The target is iron-regulated protein A (irpA) from Synechococcus elongatus.

Target sequence: LITNQTIQGFVDQVVVPSYVSVAAGATQLEQALQTYQQAPTAANLEAARQAWRVARDRWEQTECFAFGPADSEGFDGAMDTWPIDRQGLKTAAAQPVEQREDSRKGFHAIEELLFAATEPTLSDRQHLVILATDLTKQAQGLVTRWQQASDQPAYRSVLLSAGSTDSAYPTLNAAGTEIVQGLVDSLSEVASEKIGGPLETQEPDRFESFVSRNTLSDLRNNWTGAWNVYRGQRSDGVAAGSLQQRLQQQHPVIAQQLDQQFATARQALWAIPEPIETNLASPRGKVAVLTAQTAIAAVSDTLERQVLPLVQ

Starting nanobody, numbered sequentially along its chain: EVQLVESGGGLVQPGGSLRLSCAASGFTFDEYAMGWFRQAPGQEREFVALISRSGGTKDYSDSAKGRFTISRDNAKNTVYLQMNSLKPEDTGVYFCAAQRGFKYYPAPASYDYWGQGTQVTVSS

This is the structural model for those sequences.
């Protein structure tokens, strides 16, 4: 099922461009926050808030491949820890950011200072620039770890050499297992934790991006990231050698089911009334959220039960 | 069959130390985050510590911070909890647990597999 072309497309058409896009978004957020600090107008606040949403969109499309350096070198923790320590964040401004616990930095720390009040204070604006500078450093570091060798090989090289003595992936199927497992884990987490938690408890502040009302965008971007990995590219169409194309050729019944399940999940996710945080309690909103939960779980279940055995 | 087997519990005086181990089998250990929970009689299971798949991220309960250290050895399929400066309120059954995914959740409902537990008793 998995070929060298499959792995190369995954790395070069999806993963690396996605992380480069995150780093660019983080840089734009940093610049918008610097401008807002220097000229604290309503227009500059809105521009900074929009830059955060753009960077967040790009980041949320990378979740299903958060294996490797994102985990082992602490980038995911530094960028995306939630819940944050709200009290510790308020007192942390004097603490160097590189010495802070992950719960006092990253996307959600920025979200708290940028969105929680109608307007950030002078101290908040100064703190936001410090946080955004660190976020940019982390995002650029993650790109570097995938593209450049240092004490360790570039992670691109680790994946592209699957099946050789130079790779942590002793076979193509081992790399394929990691890719498919990433899809399973991301989509299962969306259904069971990101939607399931708030739905079960009926507590809107259990949605990850409650403060900015950005959770529905996060979920839609999680779906988009998984869809891009399945198709082997970020643009429209189906990449040659992609998981989707290989399944269409070798297991067309599974491919047809999975294609339909992805489409059904997209339709359900985009049908949820915005914002998910305030619409959860209404009967119509609750039905829409439950429908999306079920549809996303179906994608994950098919990947786990029918696709994962084909690469193991 | 998935198994998580805790060891290293026992009786210790206040201020003492213990090292718990949890040996895992029956699943791909390095794809799971691992956690430690504790339960005193008549209480719900309480989060103590967690560690990400590769060990790059660790989190602790407020009561464990500064006293306990979680670690893992993926070559041996084992997770550890080093407990220092033990207090009588640390007494309970300690469970290890495994969760899959990219976010690290301290809630017991987020964990797929559980061990049988090991007793830790801190008394003078």

All structures here are predicted, and every effect rests on a computed interface score rather than a measurement.

What happens when the binder's Ala107, in CDR3, changes to Asn? The mutation is predicted to be harmless but brings no gain, so the start remains the working design. Neither side chain holds a steady contact with the target.

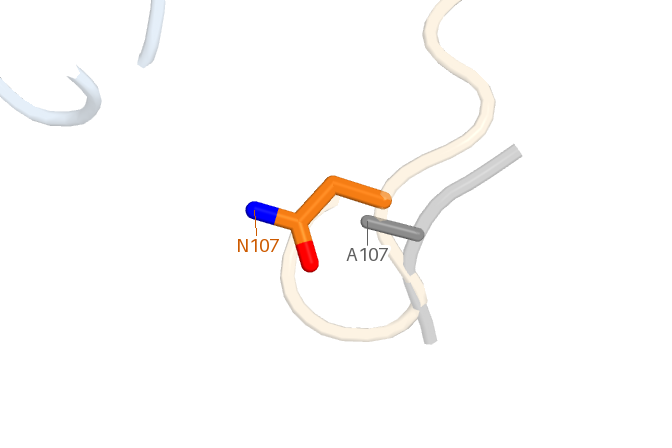
Ala107 to Asn, with the old side chain gray and the new one orange; target residues, otherwise blue, are too distant to appear. In every panel, a dashed line is a polar contact in that particular model; the text follows the consensus of the predictions, so the two can differ.

How does Tyr105 to Trp, also in CDR3, fare? It is far inferior by the score, and Tyr stays. Tyr105 hydrogen bonds to the target's Glu189 and lies against both Glu189 and Glu193. Trp is bulkier and lacks the hydroxyl, which may spoil that fit, but the variant has no reliably predicted placement to confirm this.

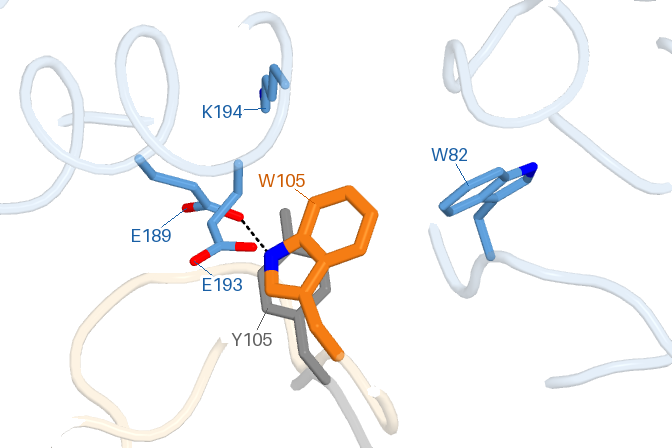
Tyr105 to Trp, with target Trp82, Glu189, Glu193 and Lys194.

What about Ala107 to Phe? This is predicted to be very helpful, and it becomes the working design. Where Ala had no lasting partner, the Phe ring rests against the target's Trp82, Pro83 and Arg206. Aromatic rings pair well with tryptophan, proline and the flat end of arginine, so Phe probably covers a patch that Ala and Asn are too small to reach.

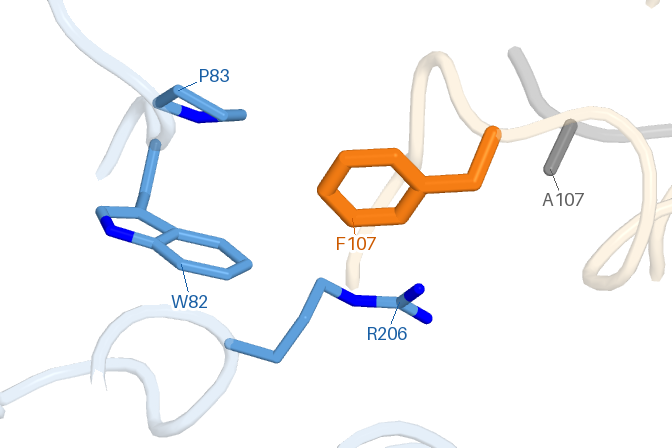
Ala107 to Phe, beside target Trp82, Pro83 and Arg206.

What comes of pairing Thr57 to Ala with Asp59 to Lys in CDR2? Together they are neutral by the score, and neither is kept. Ala57 gives up Thr's hydrogen bond to the backbone of target Gly77. Lys59 gains one to the backbone of target Trp82, where Asp only brushed target Thr81 and Ser103. The effects may cancel, or both may be small.

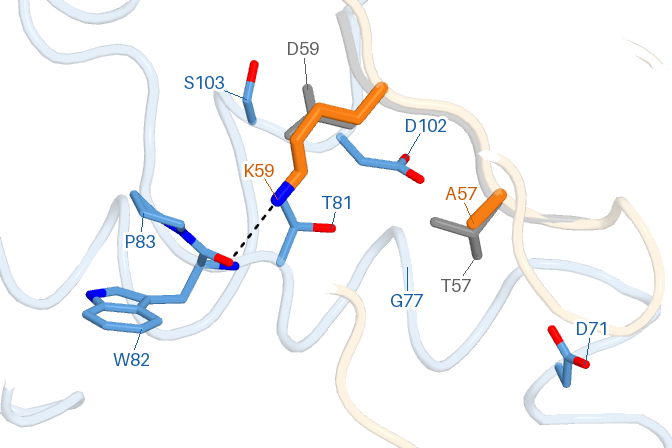
Thr57 to Ala and Asp59 to Lys, with target residues including Gly77, Thr81, Trp82 and Ser103.

Does Lys58 to Arg, in the same loop, make a difference? The score is essentially unmoved, so Lys remains. Both positive side chains merely graze the target's Asp102, and neither forms a steady salt bridge with it.

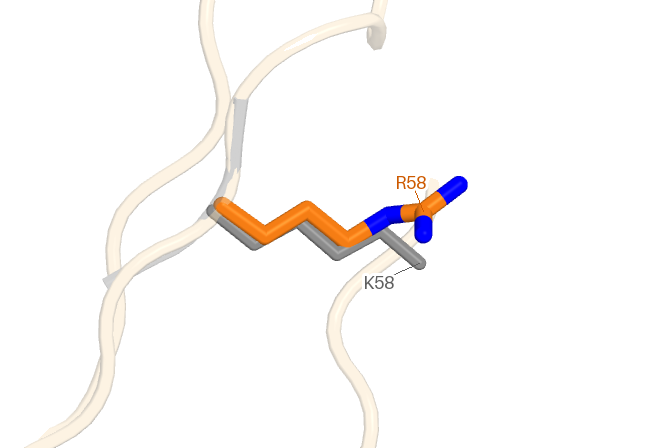
Lys58 to Arg, with no target residue near enough to draw.

What if CDR3 takes both Pro106 to Met and Phe107 to His? The pair is predicted to be very harmful and is dropped. Met106 still leans on target Pro83, as Pro did. His107, however, loses Phe's contacts with target Trp82 and Pro83 and scarcely reaches Arg206. The smaller, more polar ring is a plausible cause, but removing proline may also loosen the loop, and this variant cannot separate the two.

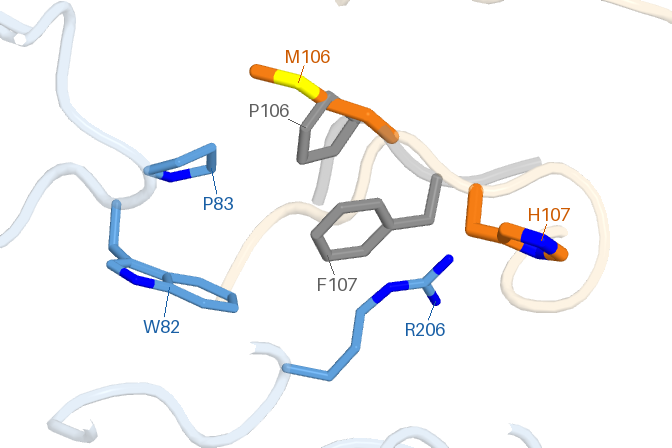
Pro106 to Met and Phe107 to His, with target Trp82, Pro83 and Arg206.

How do Glu31 to Lys in CDR1 and Thr57 to Ser in CDR2 do together? The variant is slightly superior by the score, and both mutations enter the working design. Glu31 had no steady contact, whereas Lys31 forms a salt bridge with target Glu178. Ser57 trades Thr's hydrogen bond to the backbone of target Gly77 for glancing contacts, and the binder's Arg100 gains a salt bridge to target Glu304. The charge reversal seems suited to this acidic surface, though neither mutation can be credited alone.

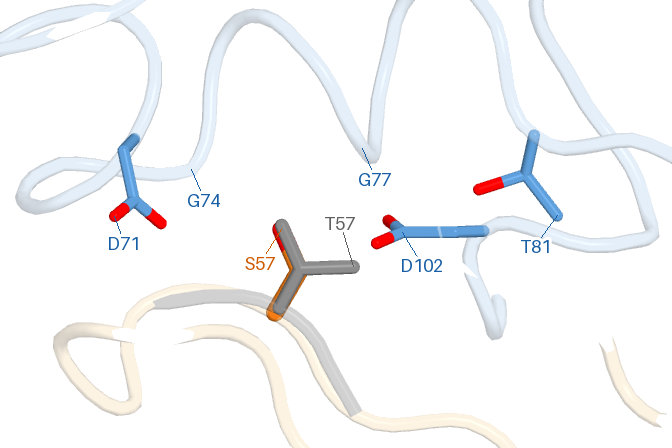
Thr57 to Ser, with target Asp71, Gly74, Gly77, Thr81 and Asp102.

What does Gln99 to Ala do at the start of CDR3? It is predicted to be harmless, with no advantage, and is not carried forward. Neither residue engages the target steadily, which suggests that the Gln amide adds little to the interface.

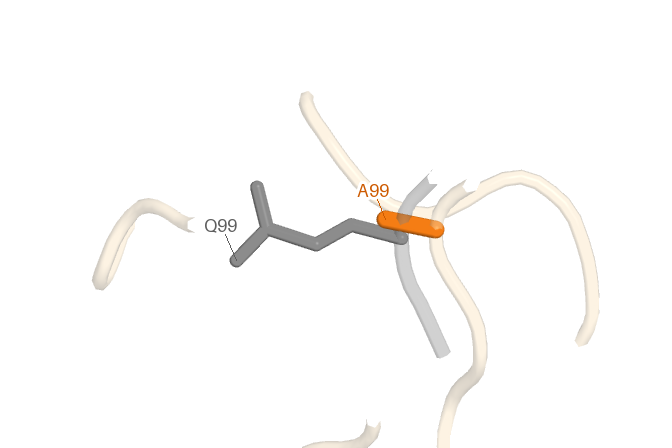
Gln99 to Ala, with no target residue in drawing range.

And Ser54 to Arg, in CDR2? By the score it is level with the working design, which keeps Ser. The Ser side chain hydrogen bonds to target Asp71 and the backbone of target Ser72. Arg loses those bonds but lies along both residues and retains its own backbone's bond to Asp71, perhaps an even trade. Despite the neighbouring acid, no salt bridge appears.

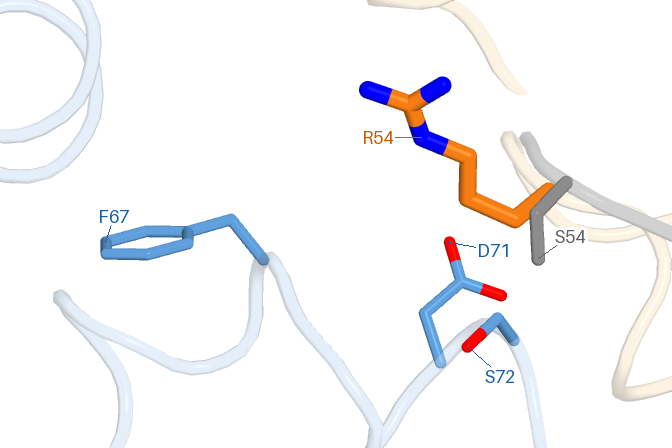
Ser54 to Arg, near target Phe67, Asp71 and Ser72.

What is the effect of Ser110 to Lys in CDR3? The mutation is predicted to be very harmful, so Ser stays. Ser110 hydrogen bonds to both Glu193 and Arg206 on the target. Lys gains a salt bridge with Glu193 and a bond to the backbone of target Ser192, but brings its positive charge close to Arg206. Elsewhere, the binder's Phe102 loses its backbone bond to target Glu189. A small, neutral hydroxyl probably fits between opposite charges better than a long side chain that repels one of them.

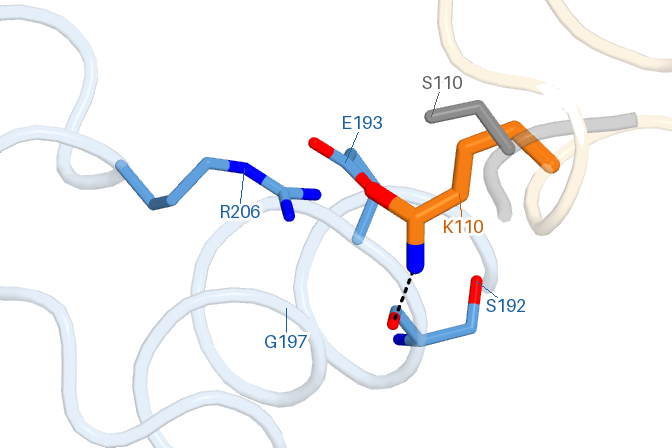
Ser110 to Lys, with target Ser192, Glu193, Gly197 and Arg206.

How does Gln99 to Lys compare? It is superior by the score and joins the working design. Lys99 makes a salt bridge with target Glu189, which neither Gln nor Ala could offer. Nearby, the binder's Lys103 gains a salt bridge to target Asp76, while its Phe102 and Lys103 lose their backbone bonds to Glu189. The new charge pairs appear to outweigh the lost hydrogen bonds.

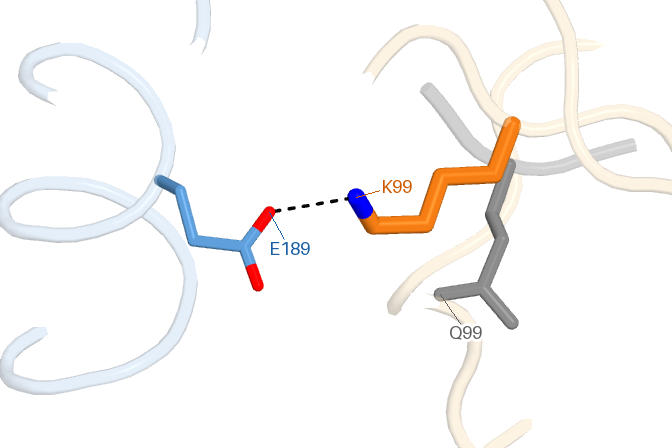
Gln99 to Lys, beside target Glu189.

What follows from Arg53 to Lys in CDR2? This variant is inferior by the score and is set aside. Arg53 lightly touches the target's Phe67, Asp71, Glu178 and Asp185, while Lys skims only Asp71. The binder also loses the bridge from Lys103 to target Asp76 and the contacts of Tyr105 with target Glu189. Arg's longer reach may matter, but such faint direct contacts do not fully explain the result.

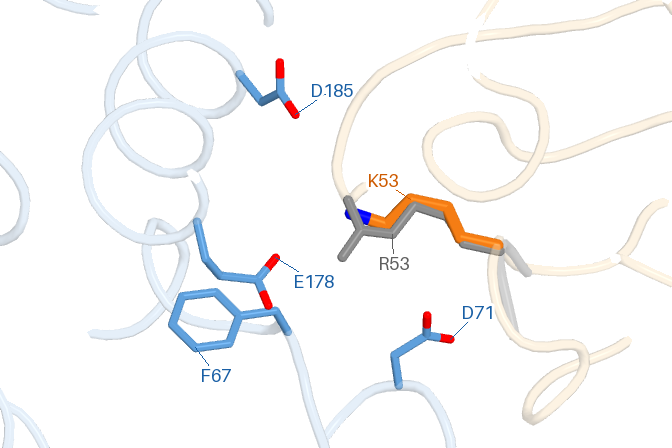
Arg53 to Lys, with target Phe67, Asp71, Glu178 and Asp185.

Where does Phe102 to Leu, in CDR3, leave the design? The change is predicted to be harmful, and Phe is retained. Its ring nestles against the target's Cys64, Ala66, Phe67, Gly182 and Asp185, whereas Leu settles only against target Glu63. Both side chains are hydrophobic, so the size and flat shape of the ring are likely what this pocket favors.

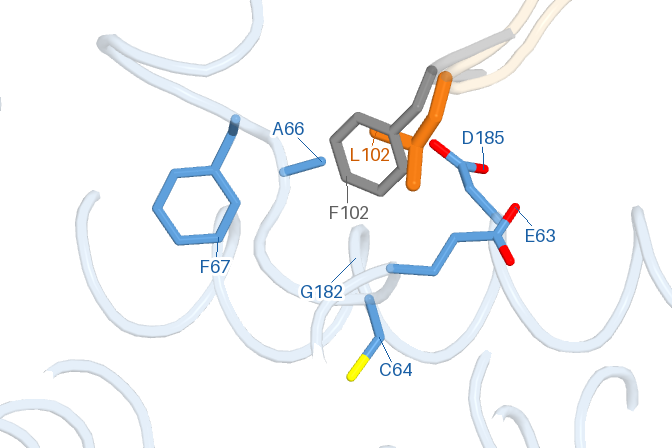
Phe102 to Leu, among target Glu63, Cys64, Ala66, Phe67, Gly182 and Asp185.

What happens with Gly101 to His, next door in CDR3? The result is far inferior by the score, and the working design keeps Gly. Gly101 only just meets target Asp185. His presses against it, but the whole binder shifts, losing the bridge from its Lys31 to target Glu178 and hydrogen bonds from its Ser52 and Ser54 to target Asp71. There may be no room for a large side chain, or the loop may need glycine's flexibility.

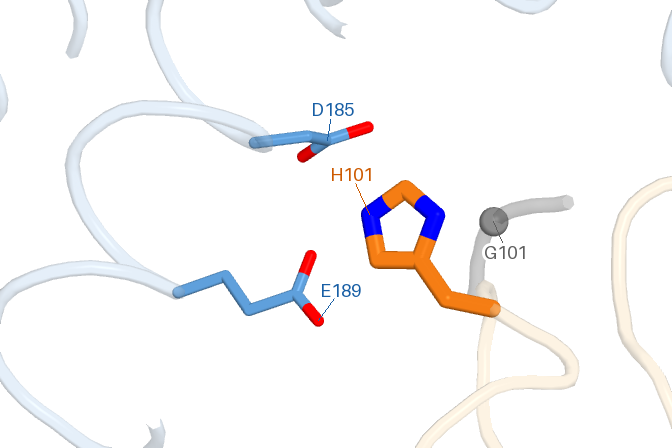
Gly101 to His, with the old binder laid onto the new pose beside target Asp185 and Glu189.

The best design overall carries Glu31 to Lys, Thr57 to Ser, Gln99 to Lys and Ala107 to Phe. It is far superior to the start by the score, and its interface is predicted with confidence.

Final sequence: EVQLVESGGGLVQPGGSLRLSCAASGFTFDKYAMGWFRQAPGQEREFVALISRSGGSKDYSDSAKGRFTISRDNAKNTVYLQMNSLKPEDTGVYFCAAKRGFKYYPFPASYDYWGQGTQVTVSS

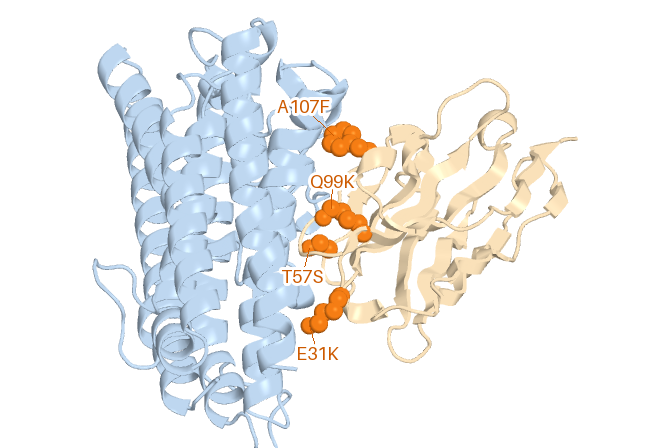
The whole final complex, with the target pale blue, the binder pale orange and side chains that differ from the start as orange spheres.

So what does this target want from a binder? The predictions favor an interface carried by aromatic side chains in CDR3: Phe102 in the pocket around target Ala66 and Phe67, Tyr105 against target Glu189 and Glu193, and Phe107 on target Trp82, Pro83 and Arg206, with the binder's Pro106 alongside.

Around those rings, they favor positive side chains that reach particular acids. The binder's Lys99 pairs with target Glu189, Arg100 with target Asp185 and Glu304, Lys103 with target Asp76 and Asp80, and Lys31 with target Glu178, although only Lys99 is tested in isolation. Small hydroxyl groups add hydrogen bonds, from the binder's Ser52 and Ser54 to target Asp71 and from its Ser110 to target Glu193.

The predictions also argue against adding positive charge indiscriminately: Lys at binder position 110, close to target Arg206, fares badly despite a new salt bridge. They disfavor the extra bulk of His at 101 and Trp at 105, as well as Met106 combined with His107. Even mild-looking swaps carry a predicted cost, so position 53 is better left as Arg than Lys, and position 102 as Phe than Leu.